# Designing an Antibody Fv Against the Relaxasome Subunit MobC

The target is the relaxasome subunit MobC from Rhodobacterales.

Target sequence: MGTSCLAPYPHSGKKRNRNEQQSDEMVRTIEQQVAEAQAKLARLKTRAKAQDTRRKIIVGAIVTTEALKDPKIAKWLASTLRKNATREVDQKELAGLLADLDAKAQSAGVGEA

Starting binder, an antibody Fv, with each chain (H: heavy, L: light) numbered sequentially from its first residue: VH: QVQLQQSGPELVRPGVSVKISCKGSGYDIAGHNVHWVKQSHAKSLEWIGVFLSVDDHINYNQKFKGRATMTVDKSSSTAYMELARLTSEDSAIYYCARLYQDDDDEEPEDYWGQGTSVTVSS VL: DIVLTQSPASLAVSLGQRATISCRASESINIDGIDKLNWFQQKPGQPPKLLISAASNLASGVPARFIGSGSGTDFSLNIHPVEEDDTAMYFCQQHIRLPLTFGGGTKLEIK

Predicted starting complex, target first:
Amino acid sequence: MGTSCLAPYPHSGKKRNRNEQQSDEMVRTIEQQVAEAQAKLARLKTRAKAQDTRRKIIVGAIVTTEALKDPKIAKWLASTLRKNATREVDQKELAGLLADLDAKAQSAGVGEA
Amino acid sequence: QVQLQQSGPELVRPGVSVKISCKGSGYDIAGHNVHWVKQSHAKSLEWIGVFLSVDDHINYNQKFKGRATMTVDKSSSTAYMELARLTSEDSAIYYCARLYQDDDDEEPEDYWGQGTSVTVSS
Amino acid sequence: DIVLTQSPASLAVSLGQRATISCRASESINIDGIDKLNWFQQKPGQPPKLLISAASNLASGVPARFIGSGSGTDFSLNIHPVEEDDTAMYFCQQHIRLPLTFGGGTKLEIK
């Protein structure tokens, strides 16, 4: 398969007249500057979103780990998730965790006098 | 298609309970969350609660907690909401609903029952 | 609880003109770039029906003359052109967290 050694077709689009060439260069220069700024902004927004997502993953892992060790935190997290994860798809994803948190929260009741 | 059919109108005296049914057809109601909503004579809408299909957990609006009881009979694909100790403030139309909450890959559609009128008169 | 304030409470609009309904939330209802705001239409004698989800996403079968906009705390529903069939109550509703709450409603009449 083709590498293409596609030689650039030797040619030839360079025979535009001076006015047409000047207009193209001016339009491309301004439009290129706008496109470059828009692309840079988009990349920075994507990077910022990725950083935010990574922070949330770190916080979630730590909070979840601690909640599974402490009945009070488990009770709080289960309640908070049920209040704030309102979509059915998210509730299904969280079902196993919620069961574990409920079990941990109930373990405090077993230890009471 | 998907339909939610509610029980008929209720005329009751203060202090009694009413139990409203909501039967799903075209889908299994037990496979999805069931919301209940009150619409008062002022036309305002008030969320009563939701029965979660995933684990049968129920989230009640605090205003109705202790008076409202939500259940689902999975064998008949029917949801119920019972409201106890009725007063004239409970006179309203009550709806069951399957609400759309930005679920992945689904068209944005909701389904509501036709409503059950409850009139509490002394 | 998140309070949704709709305005106006009542609106009369000539056929073919634009109706604008606003909804303001007492706090941001945006999470991860998604505004958790629905608009409902309730025609006389009928239950509510979803018009718009996620502030601007048309529900199934809803014509494009219904346009939702806004973000964060400030939202609007525009209907243009208004048709006779649009006589209804309109409600905004948030679902970022429980309890779910509705705006007070806006009655649209065709004059």

Every structure and binding effect described here is a computational prediction; none was measured in an experiment.

## CDR-L1 and CDR-H1

Round 1 made one mutation in CDR-L1, L:I31L. Predicted affinity stayed about the same, and the baseline was kept. Neither the old isoleucine nor the new leucine had a steady contact with the target. Swapping one greasy side chain for another of equal size, away from the target, probably gave the interface little to respond to.

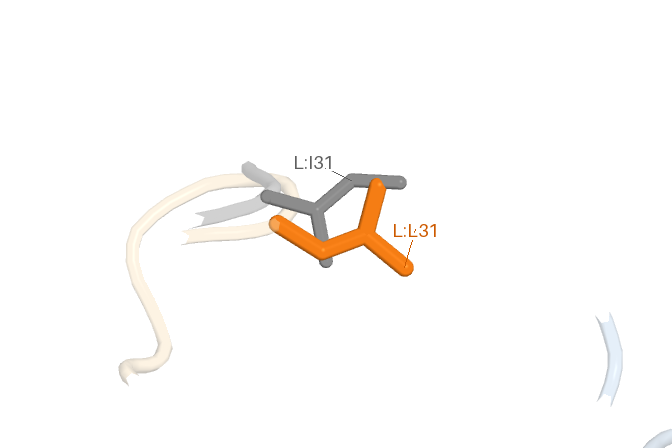
Close-up of L:I31L, with the old side chain in gray and the new one in orange; no target residue, which would be blue, is close enough to be drawn. Only one of the repeated predictions is pictured each time, with dashes for its possible hydrogen bonds; the text follows the consensus of the predictions, so the two can differ.

Round 2 paired H:N33R in CDR-H1 with H:D55N in CDR-H2. Computed binding was again level with the baseline, which stayed in place. In the baseline, H:N33 hydrogen-bonded to target E88 through its backbone and also bonded to target Q91. Arginine gave up both bonds but formed a salt bridge with E88. At the other site, H:D55 had a salt bridge with target R82, and the uncharged asparagine lost it. One ion pair gained and one lost may have roughly cancelled, though the two mutations were not tested apart.

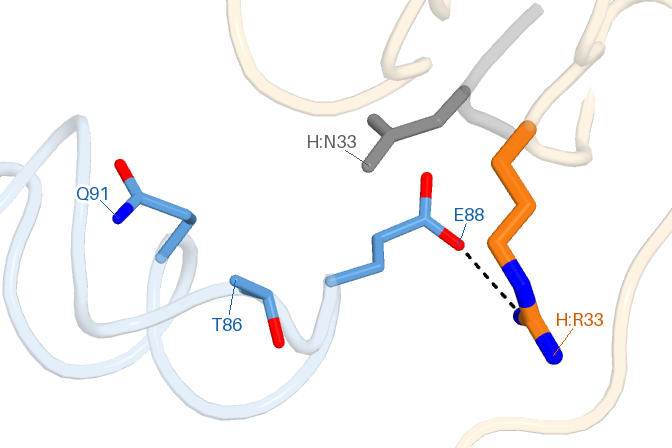
Close-up of H:N33R, with target residues T86, E88 and Q91.

Round 3 combined H:G31R in CDR-H1 with L:I96M in CDR-L3. The modelled interface neither improved nor deteriorated noticeably, so the baseline stood. H:G31 had only grazed target E88 and K92, and the arginine still just grazed E88, with no salt bridge. L:I96 and its methionine replacement both made the same light contact with target N84 and T86. A charge probably adds little where it does not settle against a partner.

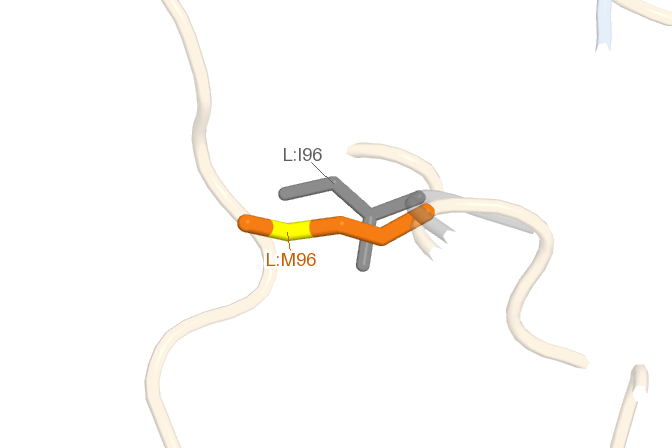
Close-up of L:I96M; no target residue is close enough to be drawn.

## CDR-H2

Round 4 tested H:L52I alone. Predicted binding was stronger, and H:I52 entered the baseline. Leucine and isoleucine have the same atoms in a different arrangement, and both rested against target Q91. The listed contacts therefore do not explain the gain. A subtle difference in fit is possible, but the model does not show it directly.

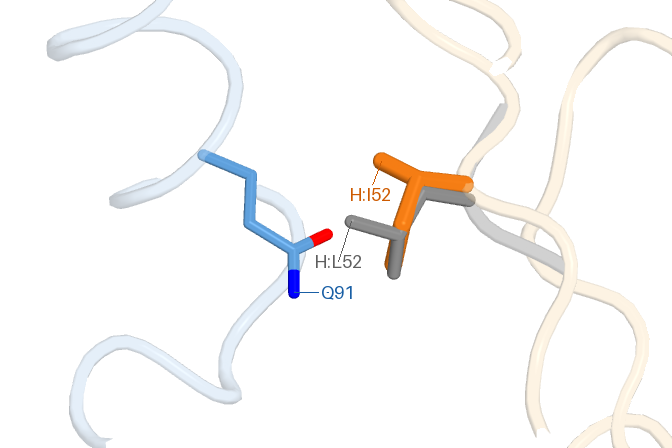
Close-up of H:L52I, with target residue Q91.

## CDR-L3, CDR-H1 and CDR-H3

Round 5 made the single mutation L:L98E in CDR-L3. The mutant was expected to be a weaker binder, and the baseline was retained. L:L98 bonded backbone to backbone with target K83, while its side chain lay against K83 and T86. Glutamate kept the backbone bond and the K83 contact but lost T86, and no salt bridge with K83 appeared. Elsewhere, the salt bridge between H:D104 and target R87 disappeared. A likely reason is that a charged side chain is a poor substitute for a greasy one in a packing role.

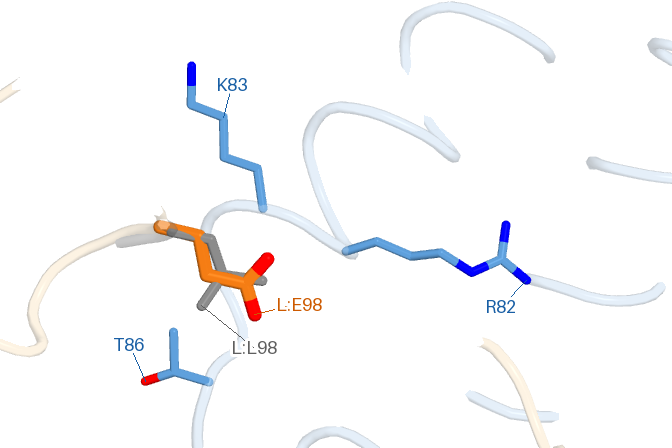
Close-up of L:L98E, with target residues R82, K83 and T86.

Round 6 joined H:N33Y in CDR-H1 to H:D104E in CDR-H3. Computed binding went down, leaving the baseline unchanged. Tyrosine at H:33 lay against target E88 and Q91 but had neither of the hydrogen bonds that asparagine made to them. Glutamate at H:104 preserved the salt bridge with target R87. Meanwhile, H:I52 lost its contact with Q91. The bulkier aromatic side chain may not have made up for the missing polar contacts, but the pair was tested only together.

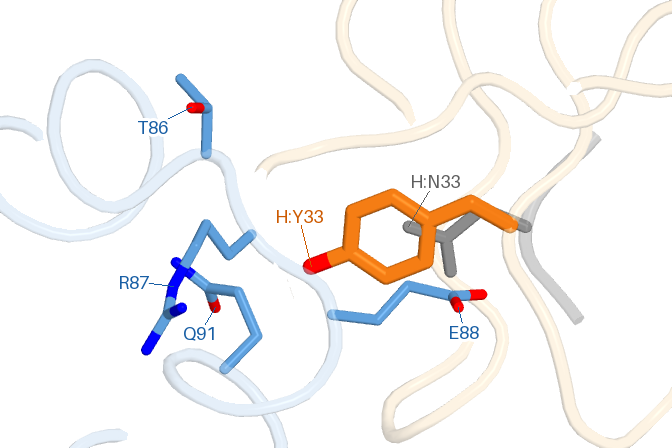
Close-up of H:N33Y, with target residues T86, R87, E88 and Q91.

Round 7 brought together H:D103P in CDR-H3 and L:R97Y in CDR-L3. The modelled interface deteriorated, and neither mutation was carried forward. H:D103 had an awkward role: its side chain hydrogen-bonded to the backbone of target E88 while its negative charge sat near that residue's own. Proline removed both the bond and the repulsion, and had no steady contact of its own. At L:97, arginine had rested on target N84, and tyrosine covered both N84 and K83. Since the light-chain contacts grew, the lost hydrogen bond is one plausible cause, though the round cannot prove it.

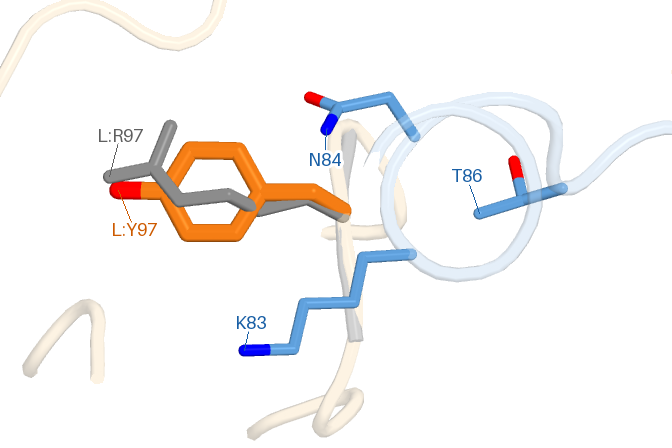
Close-up of L:R97Y, with target residues K83, N84 and T86.

## CDR-L1 and CDR-H2

Round 8 repeated L:I31L, this time on the baseline carrying H:I52. Predicted affinity was once more about the same, and the baseline did not change. Position 31 still had no steady target contact with either residue. L:R97 now sat near target K83, positive beside positive, but this shift came with no clear change in predicted binding.

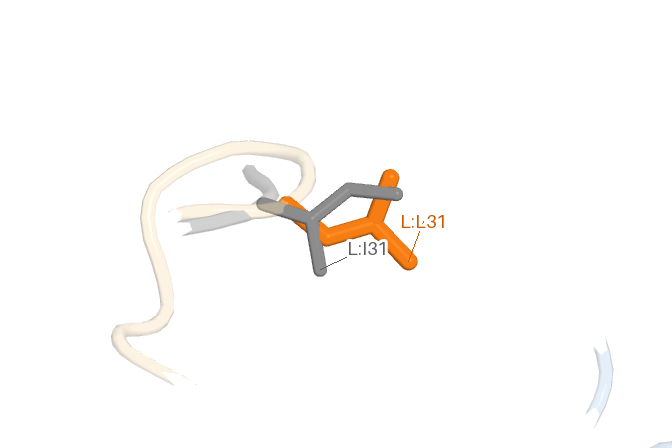
Close-up of L:I31L in the baseline carrying H:I52; no target residue is close enough to be drawn.

Round 9 returned to the position changed in round 4, with H:I52T. Computed binding held steady, so isoleucine remained. Threonine is smaller and more polar, and it only skimmed target Q91, where isoleucine had rested firmly. The salt bridge from H:D104 to target R87 also vanished, while H:H32 gained packing against target E88 and the crowding of H:D103 against E88 eased. These changes point in different directions, and the contacts alone do not show why the sum came out even.

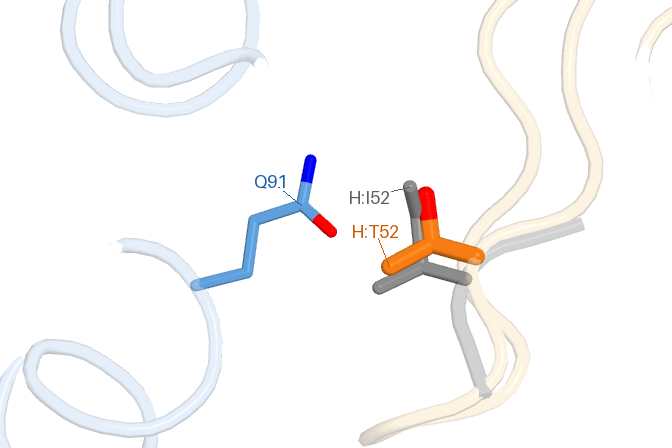
Close-up of H:I52T, with target residue Q91.

## CDR-H3 and CDR-L3

Round 10 coupled H:D104N in CDR-H3 with L:L98Q in CDR-L3. Predicted binding was weaker, and the baseline was kept. Asparagine has no charge, so the salt bridge with target R87 was reduced to a glancing contact. Glutamine at L:98 kept the backbone bond to K83 and some packing there, but lost T86. A new hydrogen bond from the side chain of H:N59 to the backbone of target R82 did not rescue the design. Losing a charge pair and a greasy contact together plausibly hurt, in shares that cannot be assigned.

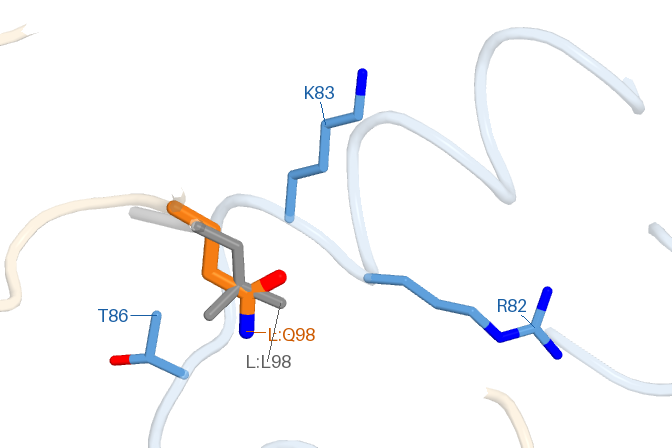
Close-up of L:L98Q, with target residues R82, K83 and T86.

Round 11 put H:D104G beside L:L98E. The double mutant was expected to be a weaker binder, and the baseline held. Glycine has no side chain to reach target R87, so that salt bridge was gone. Glutamate at L:98 again kept K83 and lost T86, as it had in round 5. Because L:L98E alone had already lowered predicted affinity, this round does not show how much the glycine added.

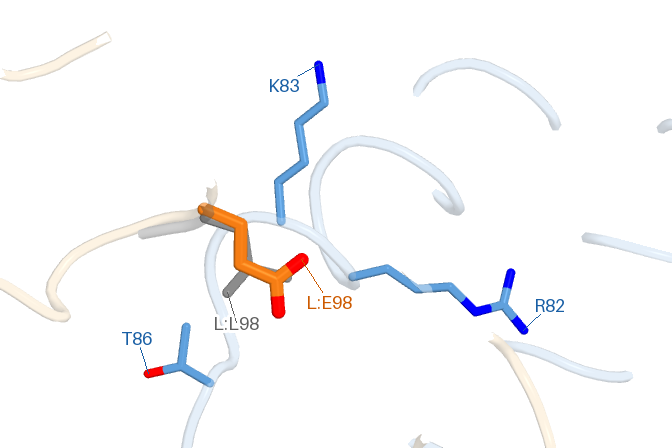
Close-up of L:L98E, tested beside H:D104G, with target residues R82, K83 and T86.

Round 12 combined H:Q101L in CDR-H3 with L:L98Y in CDR-L3. Predicted affinity increased, and both mutations joined the baseline. Tyrosine at L:98 kept everything leucine had, namely the backbone bond to K83 and the packing against K83 and T86, and added a hydrogen bond to target Q91. H:L101 made only light contact with target T86 and R87, less than glutamine had made with T86. Nearby, H:D102 exchanged a backbone hydrogen bond to R87 for a salt bridge with it. Tyrosine can both pack and hydrogen-bond, which may account for part of the gain, but H:Q101L was never tested separately.

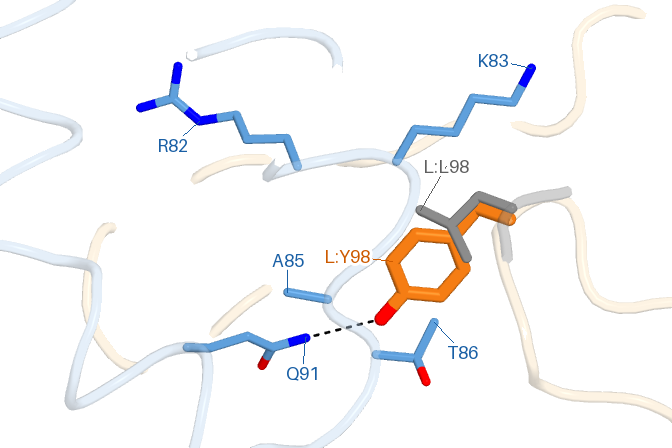
Close-up of L:L98Y, with target residues R82, K83, A85, T86 and Q91.

## CDR-L2, CDR-H2 and CDR-H1

Round 13 tried L:N57T in CDR-L2. The modelled interface was essentially unchanged, and so was the baseline. Neither residue had a steady contact with the target, which fits the flat result.

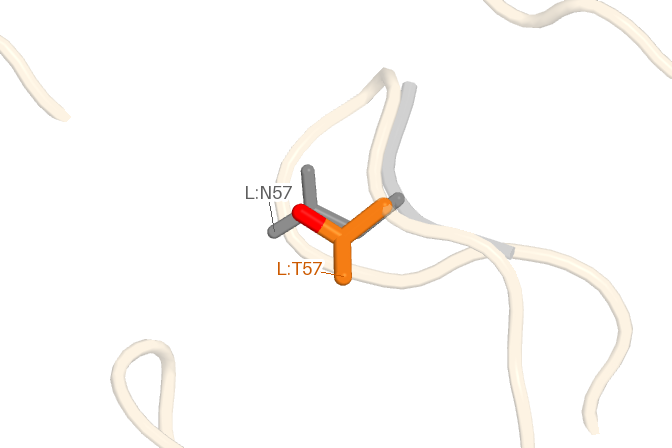
Close-up of L:N57T; no target residue is close enough to be drawn.

Round 14 added H:I58V, in CDR-H2, to L:N57T. Predicted binding was again level, and the baseline was retained. Valine is slightly smaller than isoleucine, but neither touched the target steadily. L:D32 gained a salt bridge with target K49, yet the overall prediction did not move.

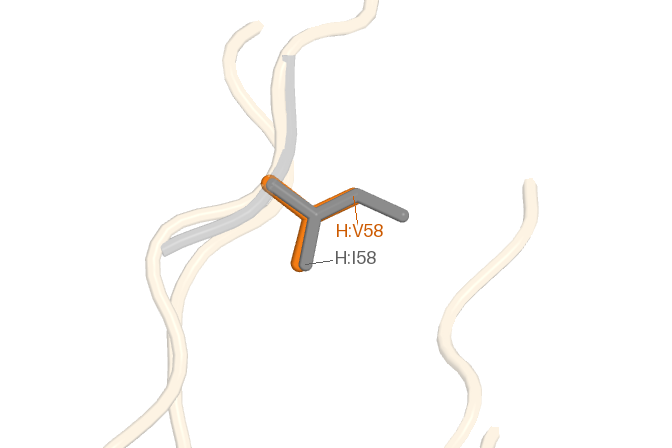
Close-up of H:I58V; no target residue is close enough to be drawn.

Round 15 kept H:I58V and paired it with H:G31D in CDR-H1. Computed binding showed no clear change, and the baseline stayed. Aspartate at H:31 only grazed target E88, just as glycine had. With round 3, this means that opposite charges were tried at H:31 and neither found a firm partner.

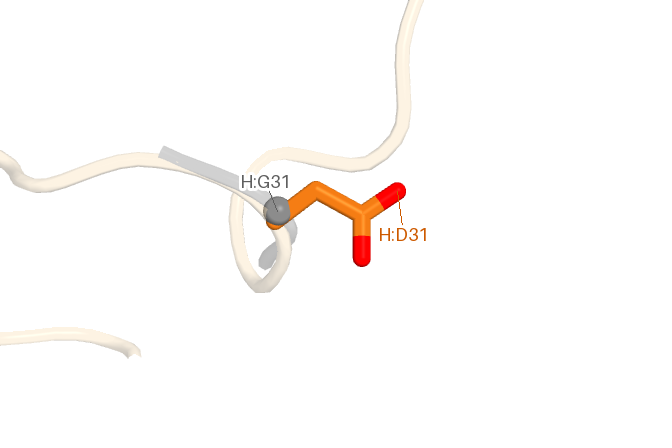
Close-up of H:G31D; no target residue is close enough to be drawn.

## CDR-H2 and CDR-L3

Round 16 changed two neighbours in CDR-H2, H:V54L and H:D55R. Predicted affinity decreased, and the baseline was left as it was. H:V54 had nestled against target Q91, K92 and A95, whereas the larger leucine kept only K92. H:D55 lost its salt bridge with target R82 when it became arginine, whose side chain instead hydrogen-bonded to the backbone of A95. Replacing an acid with a base beside basic R82 is a likely part of the problem, though the leucine may have contributed.

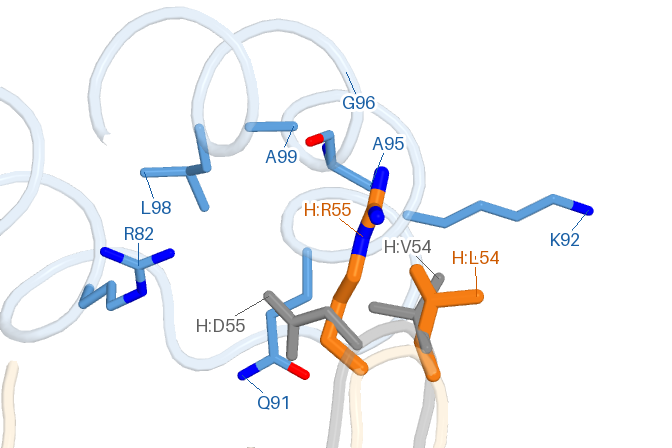
Close-up of H:V54L and H:D55R, with target residues R82, Q91, K92, A95, G96, L98 and A99.

Round 17 altered CDR-L3 twice, with L:H95D and L:Y98Q. Computed binding fell sharply, and the baseline stood. Aspartate at L:95 kept the backbone hydrogen bond to target T86. Glutamine at L:98 kept only the backbone bond to K83, losing the packing against K83 and T86 and the bond to Q91. The salt bridge between H:D102 and R87 was lost too. Without an aromatic ring, glutamine probably could not fill tyrosine's place, but the share due to L:H95D is unknown.

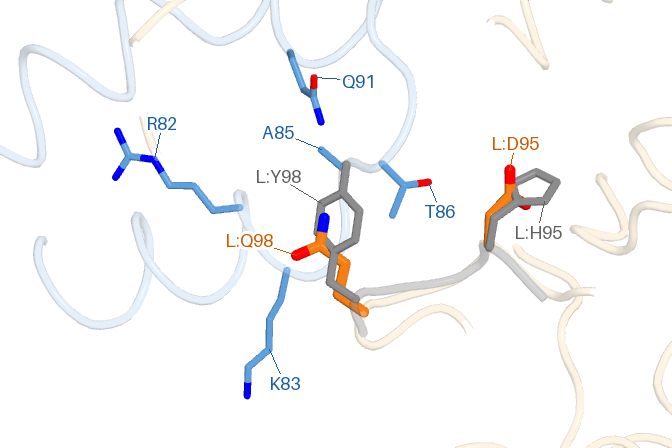
Close-up of L:Y98Q and L:H95D, with target residues R82, K83, A85, T86 and Q91.

The best design overall was therefore the round 12 baseline, which carries H:L52I, H:Q101L and L:L98Y. It is predicted to bind far more strongly than the starting Fv.

Final design: VH: QVQLQQSGPELVRPGVSVKISCKGSGYDIAGHNVHWVKQSHAKSLEWIGVFISVDDHINYNQKFKGRATMTVDKSSSTAYMELARLTSEDSAIYYCARLYLDDDDEEPEDYWGQGTSVTVSS VL: DIVLTQSPASLAVSLGQRATISCRASESINIDGIDKLNWFQQKPGQPPKLLISAASNLASGVPARFIGSGSGTDFSLNIHPVEEDDTAMYFCQQHIRYPLTFGGGTKLEIK

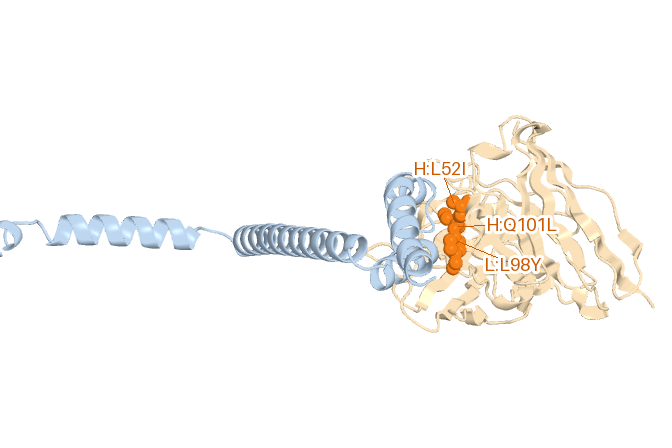
The whole final complex, with the target in pale blue, the binder in pale orange, and the side chains that differ from the start as orange spheres.

## What this target wants from a binder

The predictions favor acids facing the target's basic residues. H:D55 pairs with R82, and H:D102 and H:D104 pair with R87. Glutamate at H:104 kept its salt bridge, while asparagine and glycine lost it, but every change there was tested alongside another.

At L:98, the predictions favor a side chain that can pack against K83 and T86, and tyrosine also reaches Q91. Glutamate alone was predicted to be worse than leucine, and glutamine appeared only in weakened double mutants.

Around E88 and Q91, a small polar residue at H:33 serves well. Arginine there came out level and tyrosine worse, each with a partner mutation. At H:52, isoleucine was favored over leucine, with threonine about equal to isoleucine. Valine at H:54 makes broad contact, and its one replacement, leucine, fared worse beside H:D55R.

The predictions advise against a base at H:55 and proline at H:103, with the caution that both were tested in pairs. They suggest little return from L:31, L:57, H:58 or H:31, where side chains found no firm hold on the target.